Mutational analysis of a nanobody designed against a Bacillota short-chain dehydrogenase

The starting design was a 120-residue nanobody (VHH) that sat on a mostly helical face of its target, a short-chain dehydrogenase from Bacillota, using all three CDRs and part of the framework. Every structure and binding outcome described here was predicted by computation, and none was measured.

Target sequence: MAKHEFGIMQNNPASEERFDSYEPQKYNCISIDDDFIEPIMTELQSMDCYWHTLQRAEKGLAYCGITLIPPESMELFISILLLQNKEEYFQLICMANQARENKKYLIHFGI

Starting nanobody sequence: EVQLLESGGGEVQPGGSLRLSCAASGFTFSSSLMSWYRQAPGKQREWVSVIDTFSVMGYAESVKGRFTISRDNAKNTLYLQMSSLRAEDTAVYYCAKWDLRNGRTATYYWGQGTLVTVKP

Structure prediction before any mutation:
């Protein structure tokens, strides 16, 4: 089953920095099956994100690319995940809450 | 040290109500995602409800409309108001706090639990 990877960025990205390599181990990512991400991609389009670089502002996740989720979008991200009412999202919600509290970006690696 | 202490369990008739409390210490309660779980005899522990730091609430389908989670950040206390109780709600109820260790593995901190018995 295809999986998405999410990790907390210990150093927030620089404005000119670019993220193109699939390296979830670098960020101690957790995995979540695409069965829990694909169905909510439309809802996730309501949040501001960046694809591969802070110079490319986009809405929602890069389904097959790399997404940088800023701390300013974390409250909405958590809310969307919580409203699914499924325990399968709780590890990701916990990670997102830690990122928000510490003002860190999440990095997402798509399928 | 994280400490969670549940209370408010007891025996109740079907259709009755109970309010569970969870006193929390050893962490910043207002910044924590908090949840309730339960474990019936011979069954796996199952999720009941969750509340985030903005009071967005989630509920398992089996308890929607009957249970209400809430928090009082001034008292570091999590609550579960249970109503319209049924025999299948009989379980030990646990307060839980989520944390991530080393950024990879979610860790739950649990209380000792409080027993709710709904008489047949």
């Amino acid at each position: 089953m295809a999986k998405h990877e999410f990790g907390i960025m210990q150093n927030n990205p620089a404005s000119e920095e670019r993220f193109d390599s699939y390296e979830p181990q670098k960020y101690n990512c957790i995995s979540i099956d695409d069965d829990f991400i694909e169905p909510i991609m439309t809802e996730l389009q309501s949040m501001d994100c960046y694809w591969h670089t802070l110079q490319r502002a986009e809405k929602g996740l890069a389904y097959c690319g790399i997404t940088l989720i800023p701390p300013e979008s974390m409250e909405l991200f958590i809310s969307i995940l919580l409203l699914q009412n499924k325990e399968e999202y709780f590890q990701l919600i916990c990670m997102a809450n830690q990122a928000r509290e510490n003002k860190k970006y999440l990095i997402h690696f798509g399928i | 040290e994280v400490q969670l202490l549940e209370s408010g369990g007891g025996e109740v008739q079907p259709g009755g109500s109970l309010r569970l409390s969870c006193a929390a210490s050893g962490f910043t309660f207002s910044s924590s995602l908090m949840s309730w779980y339960r474990q019936a005899p011979g069954k796996q522990r199952e999720w009941v409800s969750v509340i985030d730091t903005f009071s967005v609430m989630g509920y398992a389908e089996s308890v929607k409309g009957r249970f209400t989670i809430s928090r009082d950040n001034a008292k570091n206390t999590l609550y579960l108001q249970m109503s319209s109780l049924r025999a299948e709600d009989t379980a030990v109820y646990y307060c839980a706090k989520w944390d991530l260790r080393n950024g990879r593995t979610a860790t739950y901190y649990w209380g000792q639990g409080t027993l709710v018995t709904v008489k047949p």

Numbering is sequential along each chain and follows no antibody scheme. In CDR1, S31 hydrogen-bonded to target N97 and E101, and L33 rested on target I93. In CDR2, V50, D52 and V56 gathered around target L82, T53 hydrogen-bonded to target R100, F54 lay against target E75 and R100, and the Y59 backbone bonded to target N85. Framework Y37 met target E87, while W47 covered target N85 and F90. In CDR3, W98 and L100 lay along the target helix from F90 to Q98, R104 reached target N28 and Q91, and A106 touched target Q91. Each step mutated the best design so far, called the parent.

In step 1, following L100→I, the target was predicted to be bound worse than by the parent. Leucine had rested against target C94, M95 and Q98, whereas the variant could not be placed reliably. Isoleucine branches next to the backbone and may have fitted this helical surface poorly despite being similarly hydrophobic. Leucine was retained.

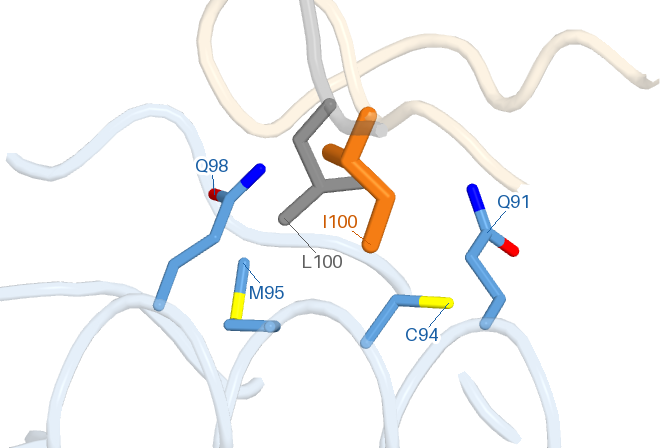
L100→I is shown with target Q91, C94, M95 and Q98, with the old side chain gray, the new one orange and target residues blue. Dashes in these pictures mark polar contacts in a single prediction; a bond that most other predictions lack is treated as absent in the text.

Once W98→F was made in step 2, the modelled interaction was strengthened. Both rings contacted target F90, Q91 and C94, so no new partner explained the gain. The smaller ring may have settled more easily there while keeping an aromatic contact with target F90. This variant became the parent.

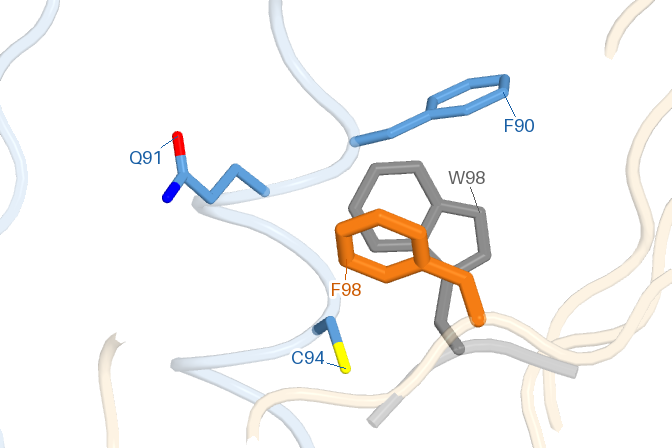
W98→F is shown with target F90, Q91 and C94.

For G58→N in step 3, the prediction was worse binding. The CDR2 glycine had only grazed target L82 and N85; asparagine pressed against both and hydrogen-bonded to the L82 backbone. Binder T53 also gained a hydrogen bond to target N97, but binder V56 lost target L83. The new polar bonds may not have repaid the loss of hydrophobic contact or of glycine's backbone freedom. The mutation was dropped.

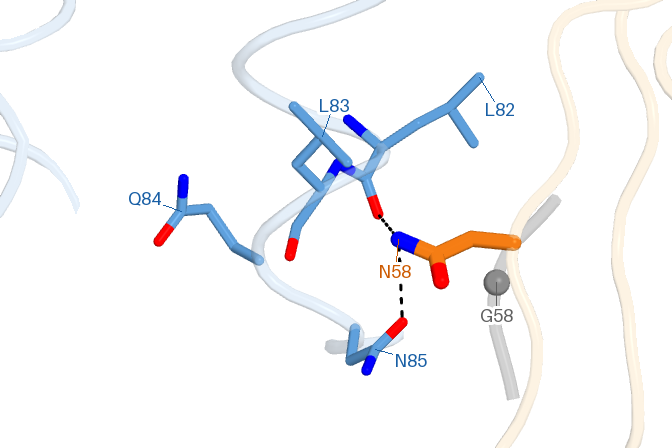
G58→N is shown with target L82, L83, Q84 and N85.

The D99→E variant of step 4 was predicted to bind about as well as the parent. Aspartate had only brushed target C94 and Q98, and glutamate only brushed C94, consistent with a marginal position where the charge was conserved. Binder T53 again gained a hydrogen bond to target N97, without evident benefit. The parent was kept.

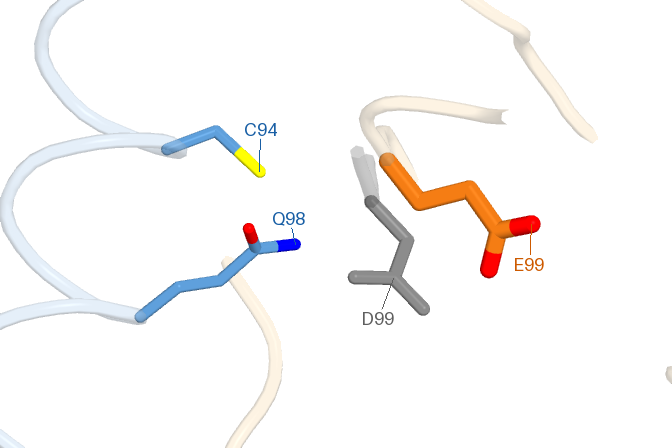
D99→E is shown with target C94 and Q98.

Bearing T53→P in step 5, the nanobody was predicted to bind far more strongly. In the parent, threonine made only slight contact with target N97 and R100, whereas proline sat against N97. Nearby, binder V56 exchanged target L82 for S79. Proline restricts the backbone and may have held CDR2 in a suitable shape while offering the helix a compact surface. This variant became the parent.

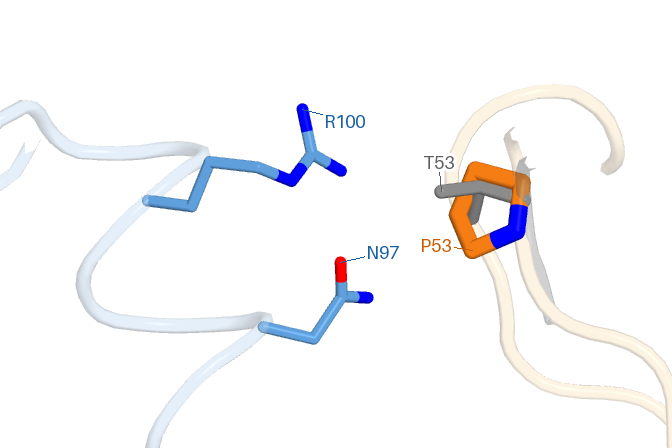
T53→P is shown with target N97 and R100.

Following P53→I in step 6, computed binding was greatly reduced. Isoleucine kept the contact with target N97 and added E101, and binder V56 regained target L82. However, binder S31 lost its backbone hydrogen bond to target N97, and binder D52 lost target I78. Proline's advantage therefore seemed to lie in its compact, constrained shape more than in hydrophobicity, and it was retained.

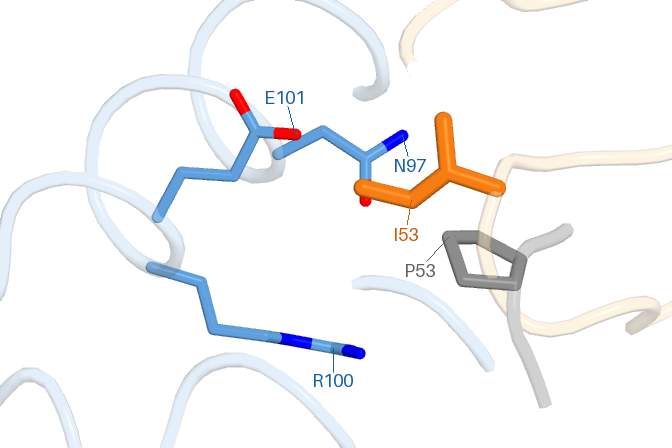
P53→I is shown with target N97, R100 and E101.

After F54→K in step 7, the target was expected to be bound far worse than by the parent. Phenylalanine had spanned target E75 and R100, but lysine contacted only R100, placing like charges together. Binder S31 lost its hydrogen bond to target E101, and binder W47 and D52 lost target E87 and I78, respectively. Gains elsewhere, including a hydrogen bond from binder Y108 to target E87, did not compensate, and F54 was kept.

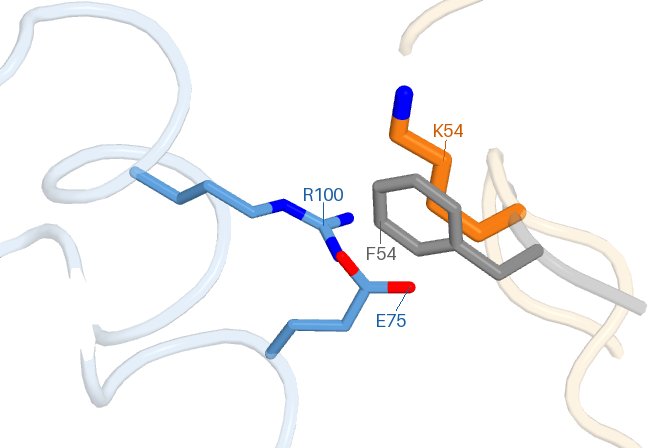
F54→K is shown with target E75 and R100.

Once V56→L was made in step 8, the predicted interaction was severely undermined. Valine had touched target S79 and L83, whereas leucine touched S79 and L82. Binder D52 gained a salt bridge to target R100 but lost target I78, binder V50 lost target L82, and the binder S31 backbone released target N97. The longer side chain probably displaced its neighbors, and it was not carried forward.

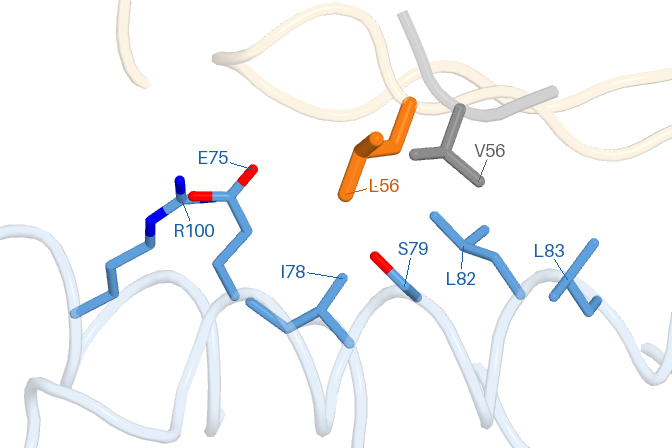
V56→L is shown with target E75, I78, S79, L82, L83 and R100.

For S31→Y/R104→S in step 9, the computed verdict was worse binding. Tyrosine kept the backbone bond to target N97 and still lay against target E101, but lost serine's hydrogen bond to that glutamate. Serine at binder position 104 preserved arginine's contacts with target N28 and Q91. The lost bond was a plausible cause, although the step did not separate the mutations. Neither was kept.

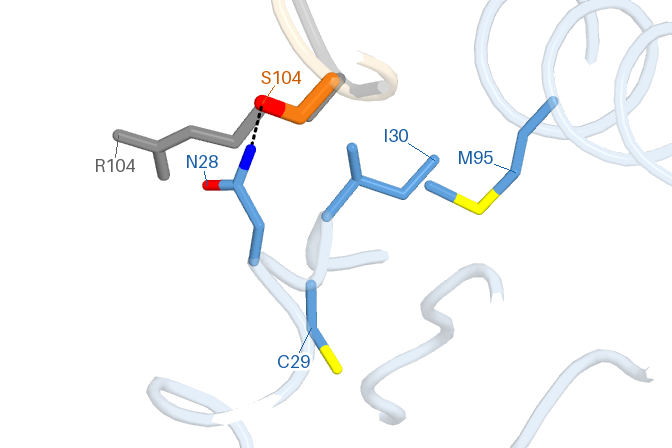
R104→S is shown with target N28, C29, I30 and M95.

The F54→D variant of step 10 was predicted to be far less able to bind. No dependable bound arrangement emerged, so its contacts could not be read. Aspartate removed the broad ring that had covered target E75 and R100 and may have been repelled by E75. Together with step 7, this suggested that the site preferred an aromatic surface to a charge of either sign. The parent stood.

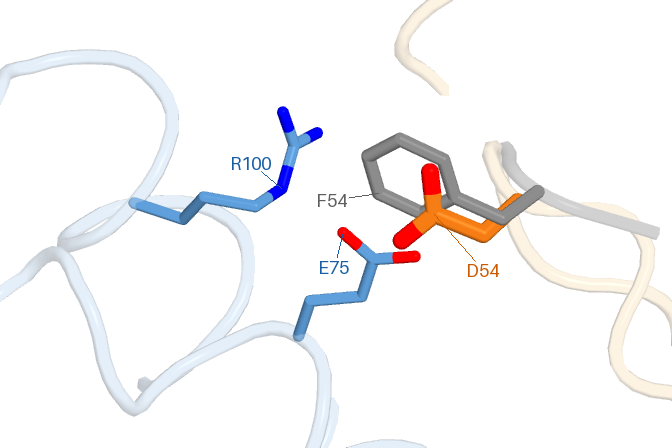
F54→D, laid onto the earlier design's pose, is shown with target E75 and R100.

Bearing G103→M in step 11, the nanobody was modelled as binding far less strongly. Glycine had skimmed target N28, M95 and Q98, while methionine found no stable partner. Binder N102 and S31 lost their backbone bonds to target N28 and N97, respectively, and binder V56 moved from target L83 to L82. Glycine may have permitted a CDR3 turn that a bulky residue disturbed, and it was retained.

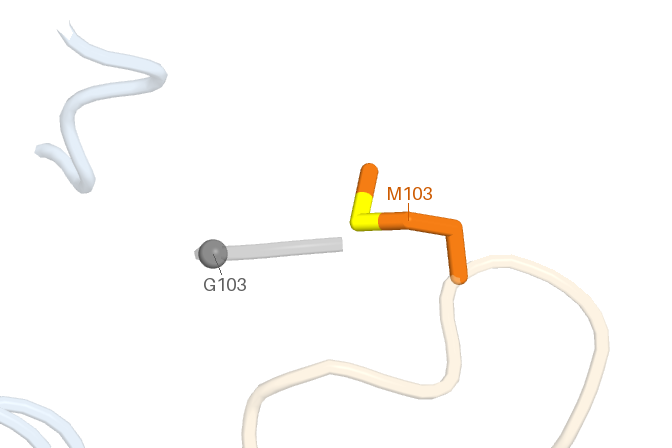
G103→M is shown with the old binder laid onto the new pose and no target residue near enough to be drawn.

Following M57→L in step 12, predicted binding was sharply reduced. Methionine had only light contact with target L82 and L83, and leucine had none that persisted. Binder F54 lost target E75 and binder V56 slid from target L83 to L82, although binder D52 gained a salt bridge to target R100. The effect appeared indirect, perhaps through the shape of CDR2. Methionine was kept.

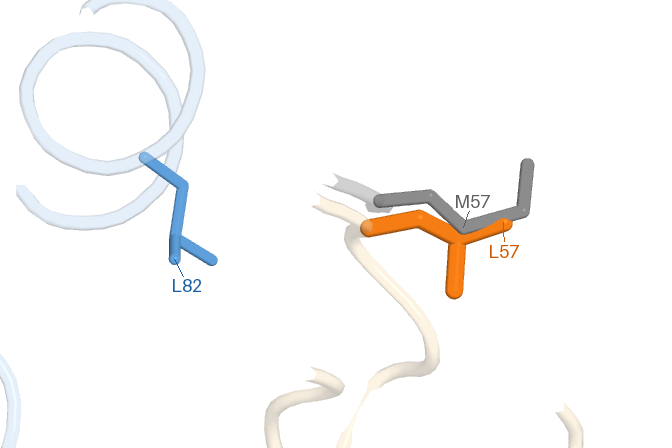
M57→L is shown with target L82.

After S31→L in step 13, the target was predicted to be bound far worse than by the parent. Leucine retained the backbone bond to target N97 and lay against target E101, but its side chain could not hydrogen-bond to the carboxylate. Tyrosine had lost the same bond in step 9, and this single mutation supported a preference for a small, well-placed hydroxyl. Serine stayed.

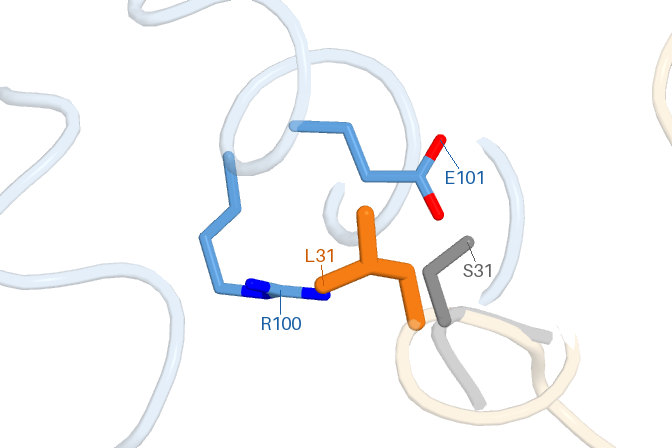
S31→L is shown with target R100 and E101.

Once L33→H was made in step 14, the modelled interaction was greatly weakened. Leucine had formed a hydrophobic contact with target I93, and the variant gave no trustworthy placement. A polar imidazole was probably costly to bury against that aliphatic side chain. The mutation was discarded.

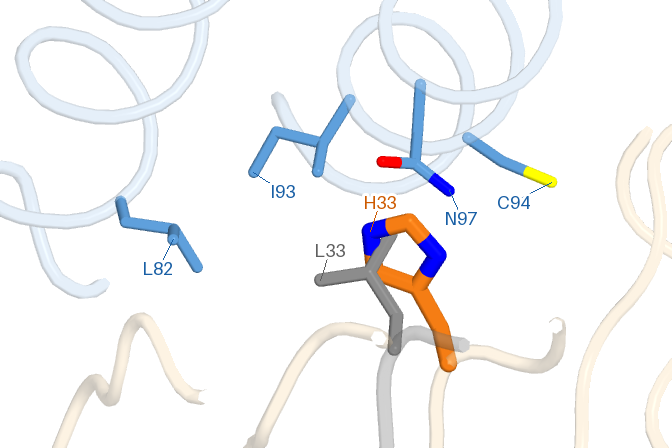
L33→H is shown with target L82, I93, C94 and N97.

For Y59→E/A106→Y in step 15, the prediction was far worse binding. Binder position 59 lost its backbone hydrogen bond to target N85, while the new tyrosine at 106 leaned on target Q91, which alanine had scarcely reached in the parent. Binder N102 lost its backbone bond to target N28, and binder V56 gained target L82. The lost bonds may have outweighed the added packing, but neither mutation was tested alone. Both were dropped.

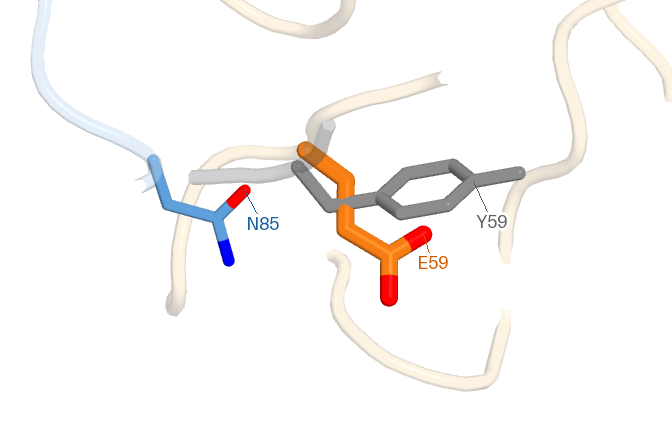
Y59→E is shown with target N85.

The F98→W/L100→M variant of step 16 was predicted to be better able to bind. Methionine kept leucine's contacts with target Q91, C94 and M95 and added both packing and a backbone hydrogen bond at target Q98. Tryptophan contacted target F90 and C94 but, unlike phenylalanine, not Q91. Binder S31 gained a backbone bond to target R100, binder L33 reached target N97, and binder P53 shifted from target N97 to R100. Binder Y37 lost its hydrogen bond to target E87, and binder V50 lost target F90. Flexible methionine may have followed the helix more closely, especially as tryptophan had been the poorer choice beside binder L100, but its effect was not isolated. Both mutations were kept.

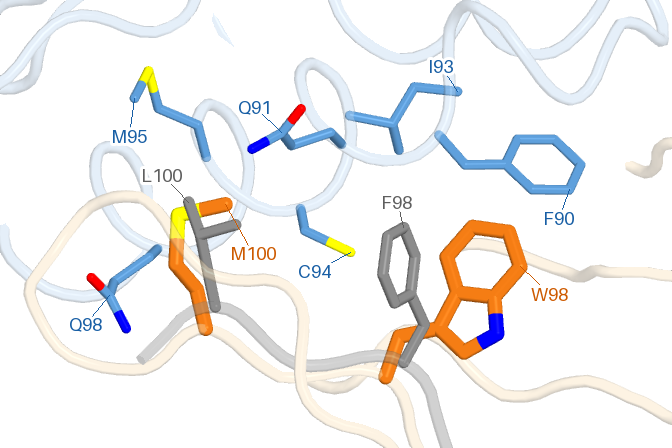
F98→W/L100→M is shown with target F90, Q91, I93, C94, M95 and Q98.

The step 16 variant was the best overall, with a confidently modelled interface and far better predicted binding than the start. Because binder position 98 had returned to tryptophan, the net change was T53→P/L100→M.

Final nanobody sequence: EVQLLESGGGEVQPGGSLRLSCAASGFTFSSSLMSWYRQAPGKQREWVSVIDPFSVMGYAESVKGRFTISRDNAKNTLYLQMSSLRAEDTAVYYCAKWDMRNGRTATYYWGQGTLVTVKP

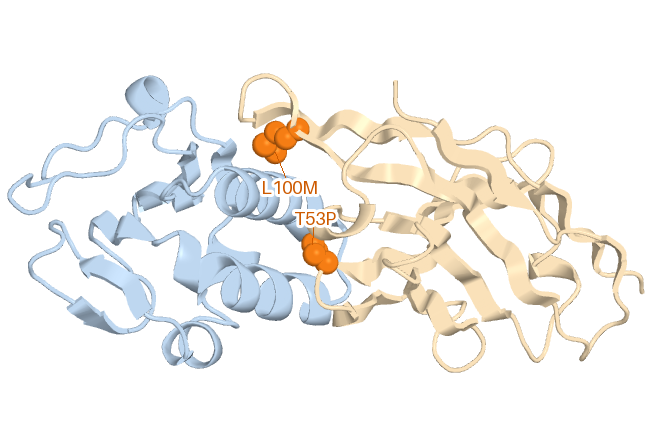
The whole final complex is shown with the target pale blue, the binder pale orange and the side chains changed by T53→P/L100→M as orange spheres.

Overall, the predictions favored hydrophobic coverage of the target helix bearing F90, I93, C94 and M95. On the binder, this meant leucine at 33, an aromatic ring at 98 and methionine or leucine at 100. Phenylalanine was preferred beside L100, but W98 with M100 was the best pairing tried. Toward target E75, N97, R100 and E101, the favored binder residues were a small hydrogen-bonding serine at 31, proline at 53 and phenylalanine at 54, with a compact valine at 56 against target S79 and L83. Binder W47, V50 and D52 added packing but were never varied, and the backbones of binder Y59, N102 and R104 bonded to target N85, N28 and Q91, respectively.

Within the binder, the predictions disfavored charge at 54, histidine at 33, isoleucine at 53 or 100, and added bulk at 31 or 56. They also favored leaving M57, G58 and G103 alone, although these hardly met the target. An added contact often came at the expense of others, so the favored changes were those that suited the interface as a whole.